A lysine on a helix of the target, a DUF2283 domain-containing protein from Bacteroidota, faces a cluster of aspartates in the starting antibody Fv. The rest of the site takes in neighboring helical residues, strands and loops. All structures and binding effects described here, however plausible, are computed rather than measured.

Target sequence: MKYRIDIGSPVDYEELVAYVIINGQQVALINQDKGSNAVMVELLDTHANGKGVEFDVLIEALQKAKKILLG

Starting Fv: VH: EVQLVESGGGLMRPGGSLKLSCAASGFTFSKYFMSWVRQTPEKRLEWVAYINSDGDMPYYADTEKGRFTISRDNAKNTLYLQLSSLKIEDTAMYYCVRINVKIGGLDYWGQGTSVTVSS VL: DIKMTQSPSSMYASLGERVTFTCKASQDVETLVSWFQQRPGKSPKTLIYRTNKLYDGVPSRFSGSGSGQDYSLTISSLEYEDMGVYFCLQHFGGTMTFGGGTKLELK

The prefixes H: and L: mark the antibody's heavy and light chains, each numbered sequentially rather than by an antibody convention. Residues without a prefix belong to the target. Each variant is built on the incumbent, the best design so far, and compared with it.

The first variant is H:Y59T/H:G104T. In CDR-H2, H:Tyr59 packs against Arg4 and hydrogen-bonds to the Ile5 backbone, while H:Gly104 in CDR-H3 only grazes Leu16. Predicted binding is weaker. H:Thr104 reaches Ile7 and Leu16, but H:Thr59 makes no lasting contact and H:Met57 loses Met1. Threonine is probably too short to replace the tyrosine, although the mutations are not tested separately.

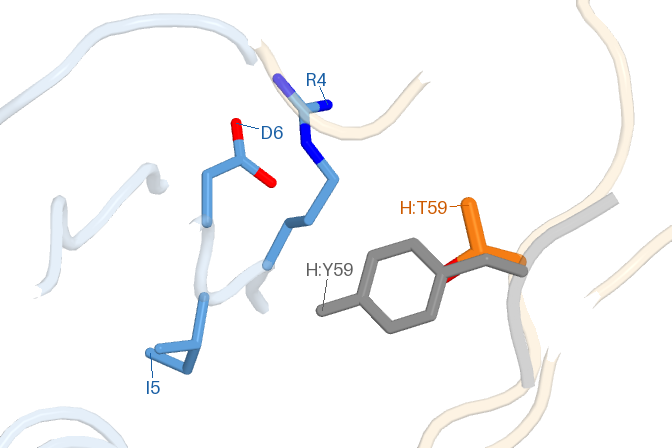
H:Y59T beside Arg4, Ile5 and Asp6, with the old side chain gray, the new one orange and target residues blue. Dashes in these pictures mark polar contacts in a single prediction; some don't hold up in repeat predictions, and the text doesn't count them.

H:Y59H/L:L32I/L:R50K changes the same tyrosine along with L:Leu32, which lies against Gly8 and Ser9 from CDR-L1, and L:Arg50, which hydrogen-bonds to Ser9 and packs on Leu16 from CDR-L2. This variant scores far below the incumbent and has no reliable pose. Even conservative replacements alter reach and shape, but none can be singled out here.

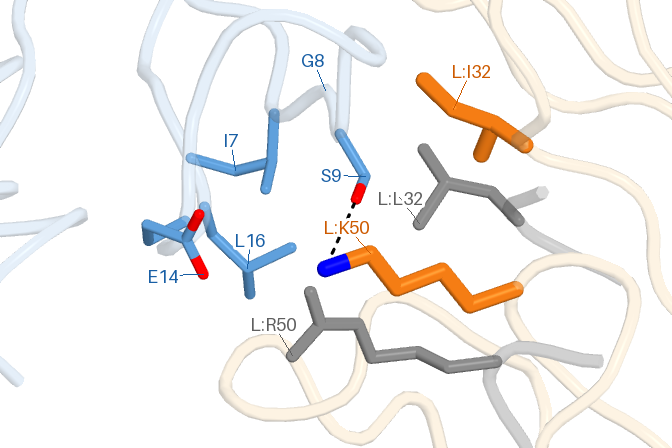
L:R50K and L:L32I near Ile7, Gly8, Ser9, Glu14 and Leu16.

In H:P58H/L:R50S, the arginine with its Ser9 and Leu16 contacts is replaced together with H:Pro58, a CDR-H2 residue that brushes Met1. The calculation strongly disfavors the pair and cannot place the antibody with confidence. Serine lacks arginine's length and charge, and removing proline may also loosen the heavy-chain loop.

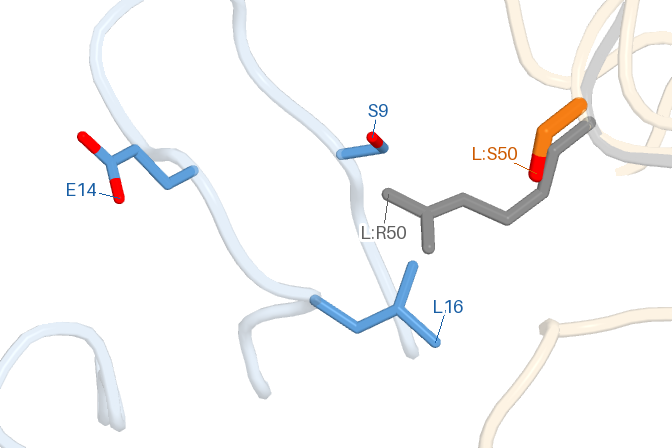
L:R50S, overlaid on the incumbent's pose, with Ser9, Glu14 and Leu16.

L:E30R reverses a charge in CDR-L1, where L:Glu30 hydrogen-bonds to the Ser9 backbone and to Tyr19 and rests against Ser9, Pro10 and Tyr19. Predicted binding is much weaker, with no dependable pose. A carboxylate accepts hydrogen bonds whereas arginine's side chain donates them, so the site probably needs an acceptor of suitable reach.

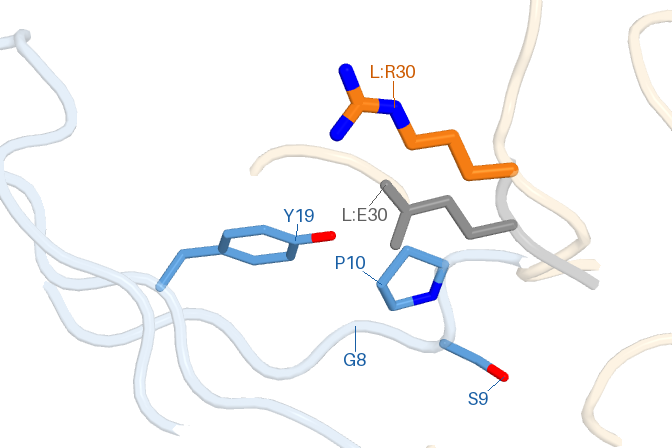
L:E30R with Gly8, Ser9, Pro10 and Tyr19.

H:P58L/L:R50F puts hydrophobic side chains in place of the proline near Met1 and the arginine on Ser9 and Leu16. It scores far below the incumbent, and its placement is uncertain. Phenylalanine could in principle pack on leucine but cannot hydrogen-bond to serine; the proline mutation may contribute too.

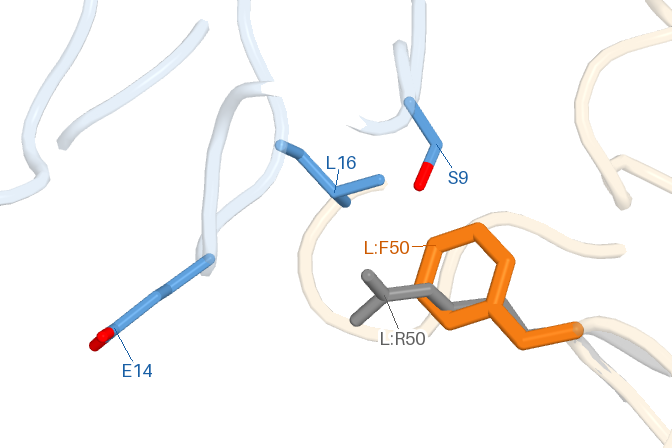
L:R50F, overlaid on the incumbent's pose, beside Ser9, Glu14 and Leu16.

L:R50Y exchanges only the arginine that contacts Ser9 and Leu16. The mutation is heavily disfavored by the calculation, and no trustworthy pose emerges. This position therefore matters in its own right. Since the variants with lysine, serine and phenylalanine also fare badly, arginine's particular combination of length, flexibility and guanidinium group seems to be needed.

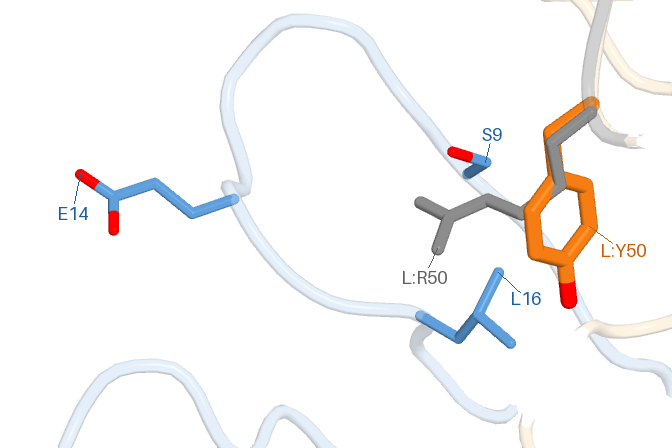
L:R50Y near Ser9, Glu14 and Leu16.

H:M57L/H:G104A alters H:Met57, which packs from CDR-H2 against Met1, Tyr3, Arg4, Ile5 and Lys64, and H:Gly104 at the edge of Leu16. The pair scores above the incumbent and is carried forward. H:Leu57 keeps Met1, Tyr3 and Lys64, while H:Ala104 now packs against Leu16. Leucine's lower flexibility or alanine's added methyl group could explain the gain, which evidently does not require a wider footprint at H:57.

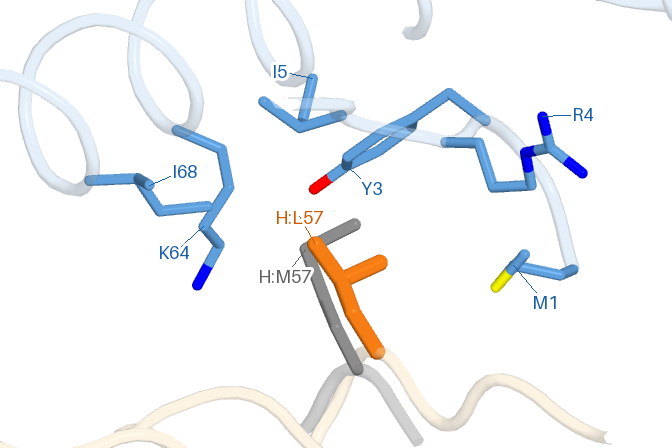
H:M57L among Met1, Tyr3, Arg4, Ile5, Lys64 and Ile68.

L:E30T/L:G94R replaces the glutamate bonded to Ser9 and Tyr19, along with L:Gly94 of CDR-L3, which makes glancing contact with Asp6. Predicted binding falls steeply, and the pose is unreliable. Threonine probably cannot span the glutamate's hydrogen bonds, and arginine may be too bulky for the glycine's place.

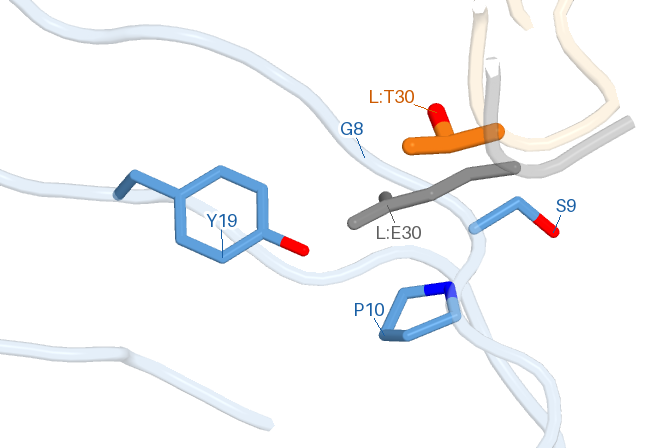
L:E30T beside Gly8, Ser9, Pro10 and Tyr19.

L:Y55F removes the hydroxyl from a CDR-L2 tyrosine that has no persistent contact with the target. The variant scores about level with the incumbent and is not adopted. Phenylalanine likewise stays clear of the target, so the hydroxyl appears to matter little.

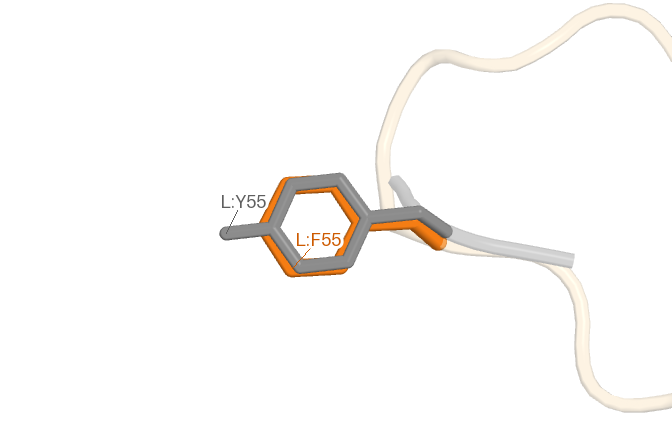
L:Y55F, with no target residue close enough to draw.

L:G94Q changes only the glycine that skims Asp6. Predicted binding is much weaker. L:Gln94 packs against Arg4 and hydrogen-bonds to it, and its backbone bonds to Asp6, but H:Tyr59 loses both its Arg4 packing and its Ile5 hydrogen bond. The glutamine seems to compete with the tyrosine, so its new contacts come at the expense of more valuable ones.

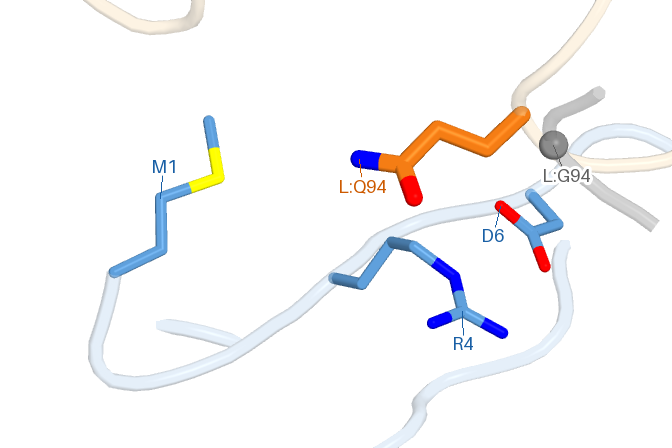
L:G94Q with Met1, Arg4 and Asp6.

H:L57F/H:K102S enlarges the leucine packed against Met1, Tyr3 and Lys64 and shortens H:Lys102, a CDR-H3 residue hydrogen-bonded to the Leu70 backbone. The combination scores far below the incumbent, leaving no credible pose. A rigid ring may not fit where methionine and leucine do, though the loss of the lysine could share responsibility.

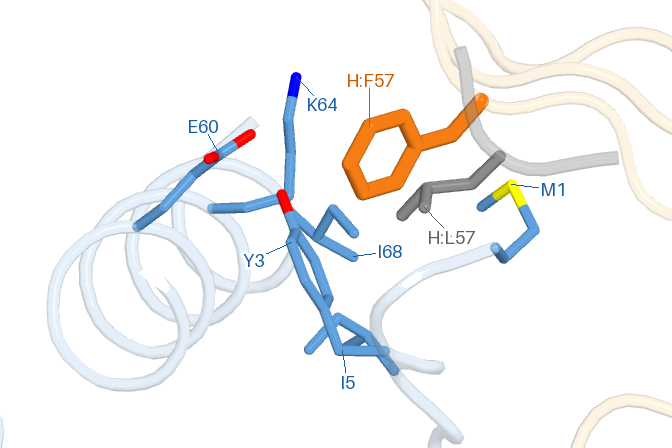
H:L57F among Met1, Tyr3, Ile5, Glu60, Lys64 and Ile68.

H:N52D introduces a negative charge at a CDR-H2 asparagine that only lightly contacts Lys64. The calculation favors this variant, which becomes the incumbent. H:Asp52 forms a salt bridge with Lys64, joining H:Asp54 and H:Asp56. Because aspartate and asparagine have nearly the same shape, the gain most likely comes from charge complementarity.

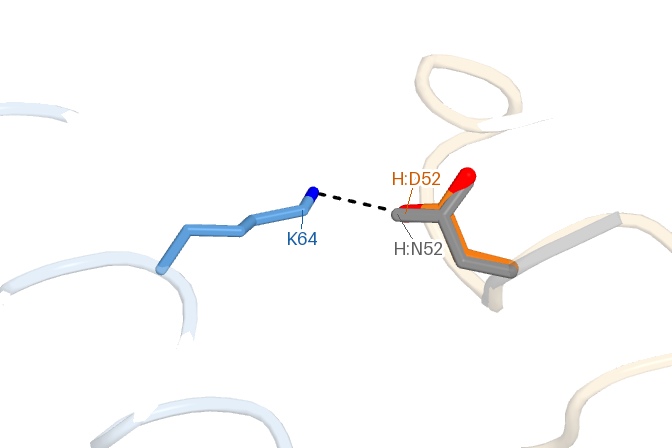
H:N52D beside Lys64.

L:M96L substitutes a CDR-L3 methionine that has no regular contact with the target. Predicted binding is essentially unchanged, and the incumbent stays. The leucine does not engage the target either. The bond from H:Lys102 to Leu70 disappears, which suggests that it contributes little.

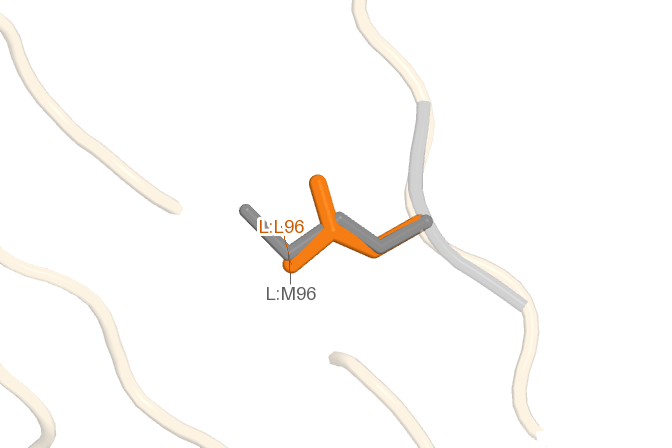
L:M96L, with no target residue within drawing range.

H:D54N/H:Y59F/L:L32F changes the aspartate salt-bridged to Lys64 and Lys67, the tyrosine on Arg4 and Ile5, and the leucine against Gly8 and Ser9. The variant is strongly disfavored, and its docking is unresolved. It removes a charge, deletes a hydrogen-bonding hydroxyl and adds bulk close to the target backbone, any of which could be costly.

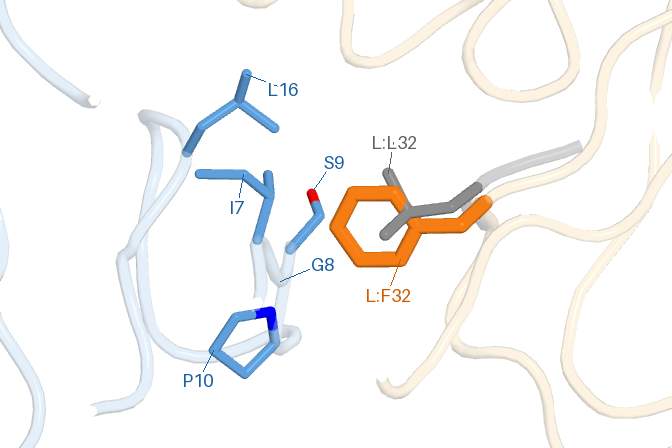
L:L32F, overlaid on the incumbent's pose, with Ile7, Gly8, Ser9, Pro10 and Leu16.

L:Y55F returns, now in a background containing H:Asp52, with the tyrosine still out of contact with the target. The calculation is again nearly indifferent, and tyrosine is retained. As before, the phenylalanine finds no partner on the target.

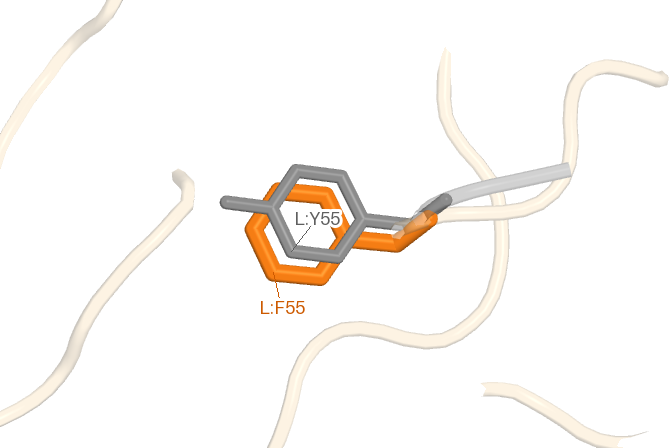
L:Y55F, with no target residue near enough to show.

H:N100S/L:N52S/L:H91F alters residues in CDR-H3, CDR-L2 and CDR-L3, none of which steadily contacts the target. Predicted binding is stronger, and all three mutations are kept. Neither serine engages the target, and L:Phe91 only brushes Ile7. Elsewhere, H:Val101 adds packing on Ile68 while H:Lys102 loses its bond to Leu70. The loops may settle differently, but the contacts do not reveal which mutation helps.

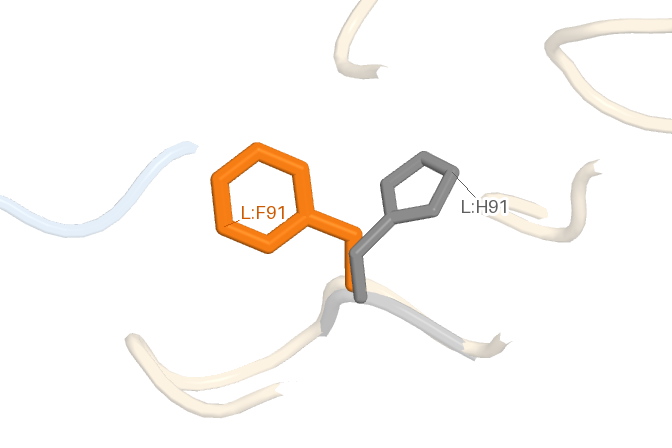
L:H91F, with no target residue close enough to include.

This variant is the best overall. It carries H:N52D/H:M57L/H:N100S/H:G104A/L:N52S/L:H91F, scores far above the starting design and has a confidently predicted interface.

Final Fv: VH: EVQLVESGGGLMRPGGSLKLSCAASGFTFSKYFMSWVRQTPEKRLEWVAYIDSDGDLPYYADTEKGRFTISRDNAKNTLYLQLSSLKIEDTAMYYCVRISVKIAGLDYWGQGTSVTVSS VL: DIKMTQSPSSMYASLGERVTFTCKASQDVETLVSWFQQRPGKSPKTLIYRTSKLYDGVPSRFSGSGSGQDYSLTISSLEYEDMGVYFCLQFFGGTMTFGGGTKLELK

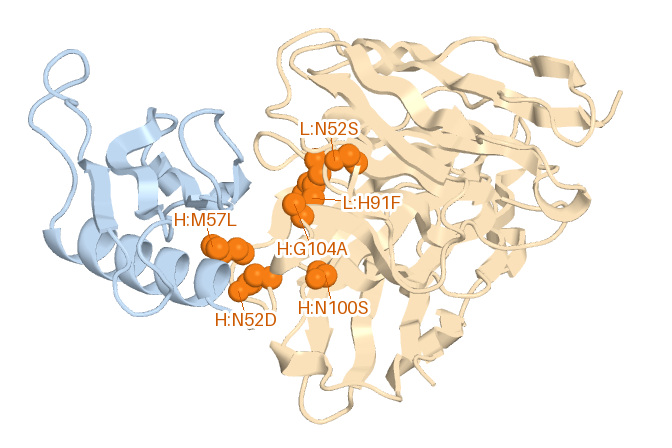
The whole final complex, with the target pale blue, the antibody pale orange and the side chains that differ from the start as orange spheres.

Against this target, the predictions favor acidic side chains facing the helical lysines: H:Asp52, H:Asp54 and H:Asp56 around Lys64, with H:Asp54 also reaching Lys67. Nonpolar packing accompanies these charges. H:Leu57 lies against Met1, Tyr3, Ile5 and Lys64, H:Phe33 against Ile68, H:Val101 against Ile7 and Ile68, H:Ala104 against Leu16, and L:Leu32 against Gly8 and Ser9.

The calculation also prefers to keep glutamate at L:30 for its hydrogen bonds to Ser9 and Tyr19, and arginine at L:50, although that residue retains only its Leu16 packing in the final model. Tyrosine at H:59 appears best suited to Arg4 and the Ile5 backbone, and glycine at L:94 leaves it room. The changes to avoid are charge reversal at L:30, a ring at L:50 and a long side chain at L:94. Aromatic bulk at H:57 or L:32 and loss of charge at H:54 are also suspect, though each is seen only alongside other mutations.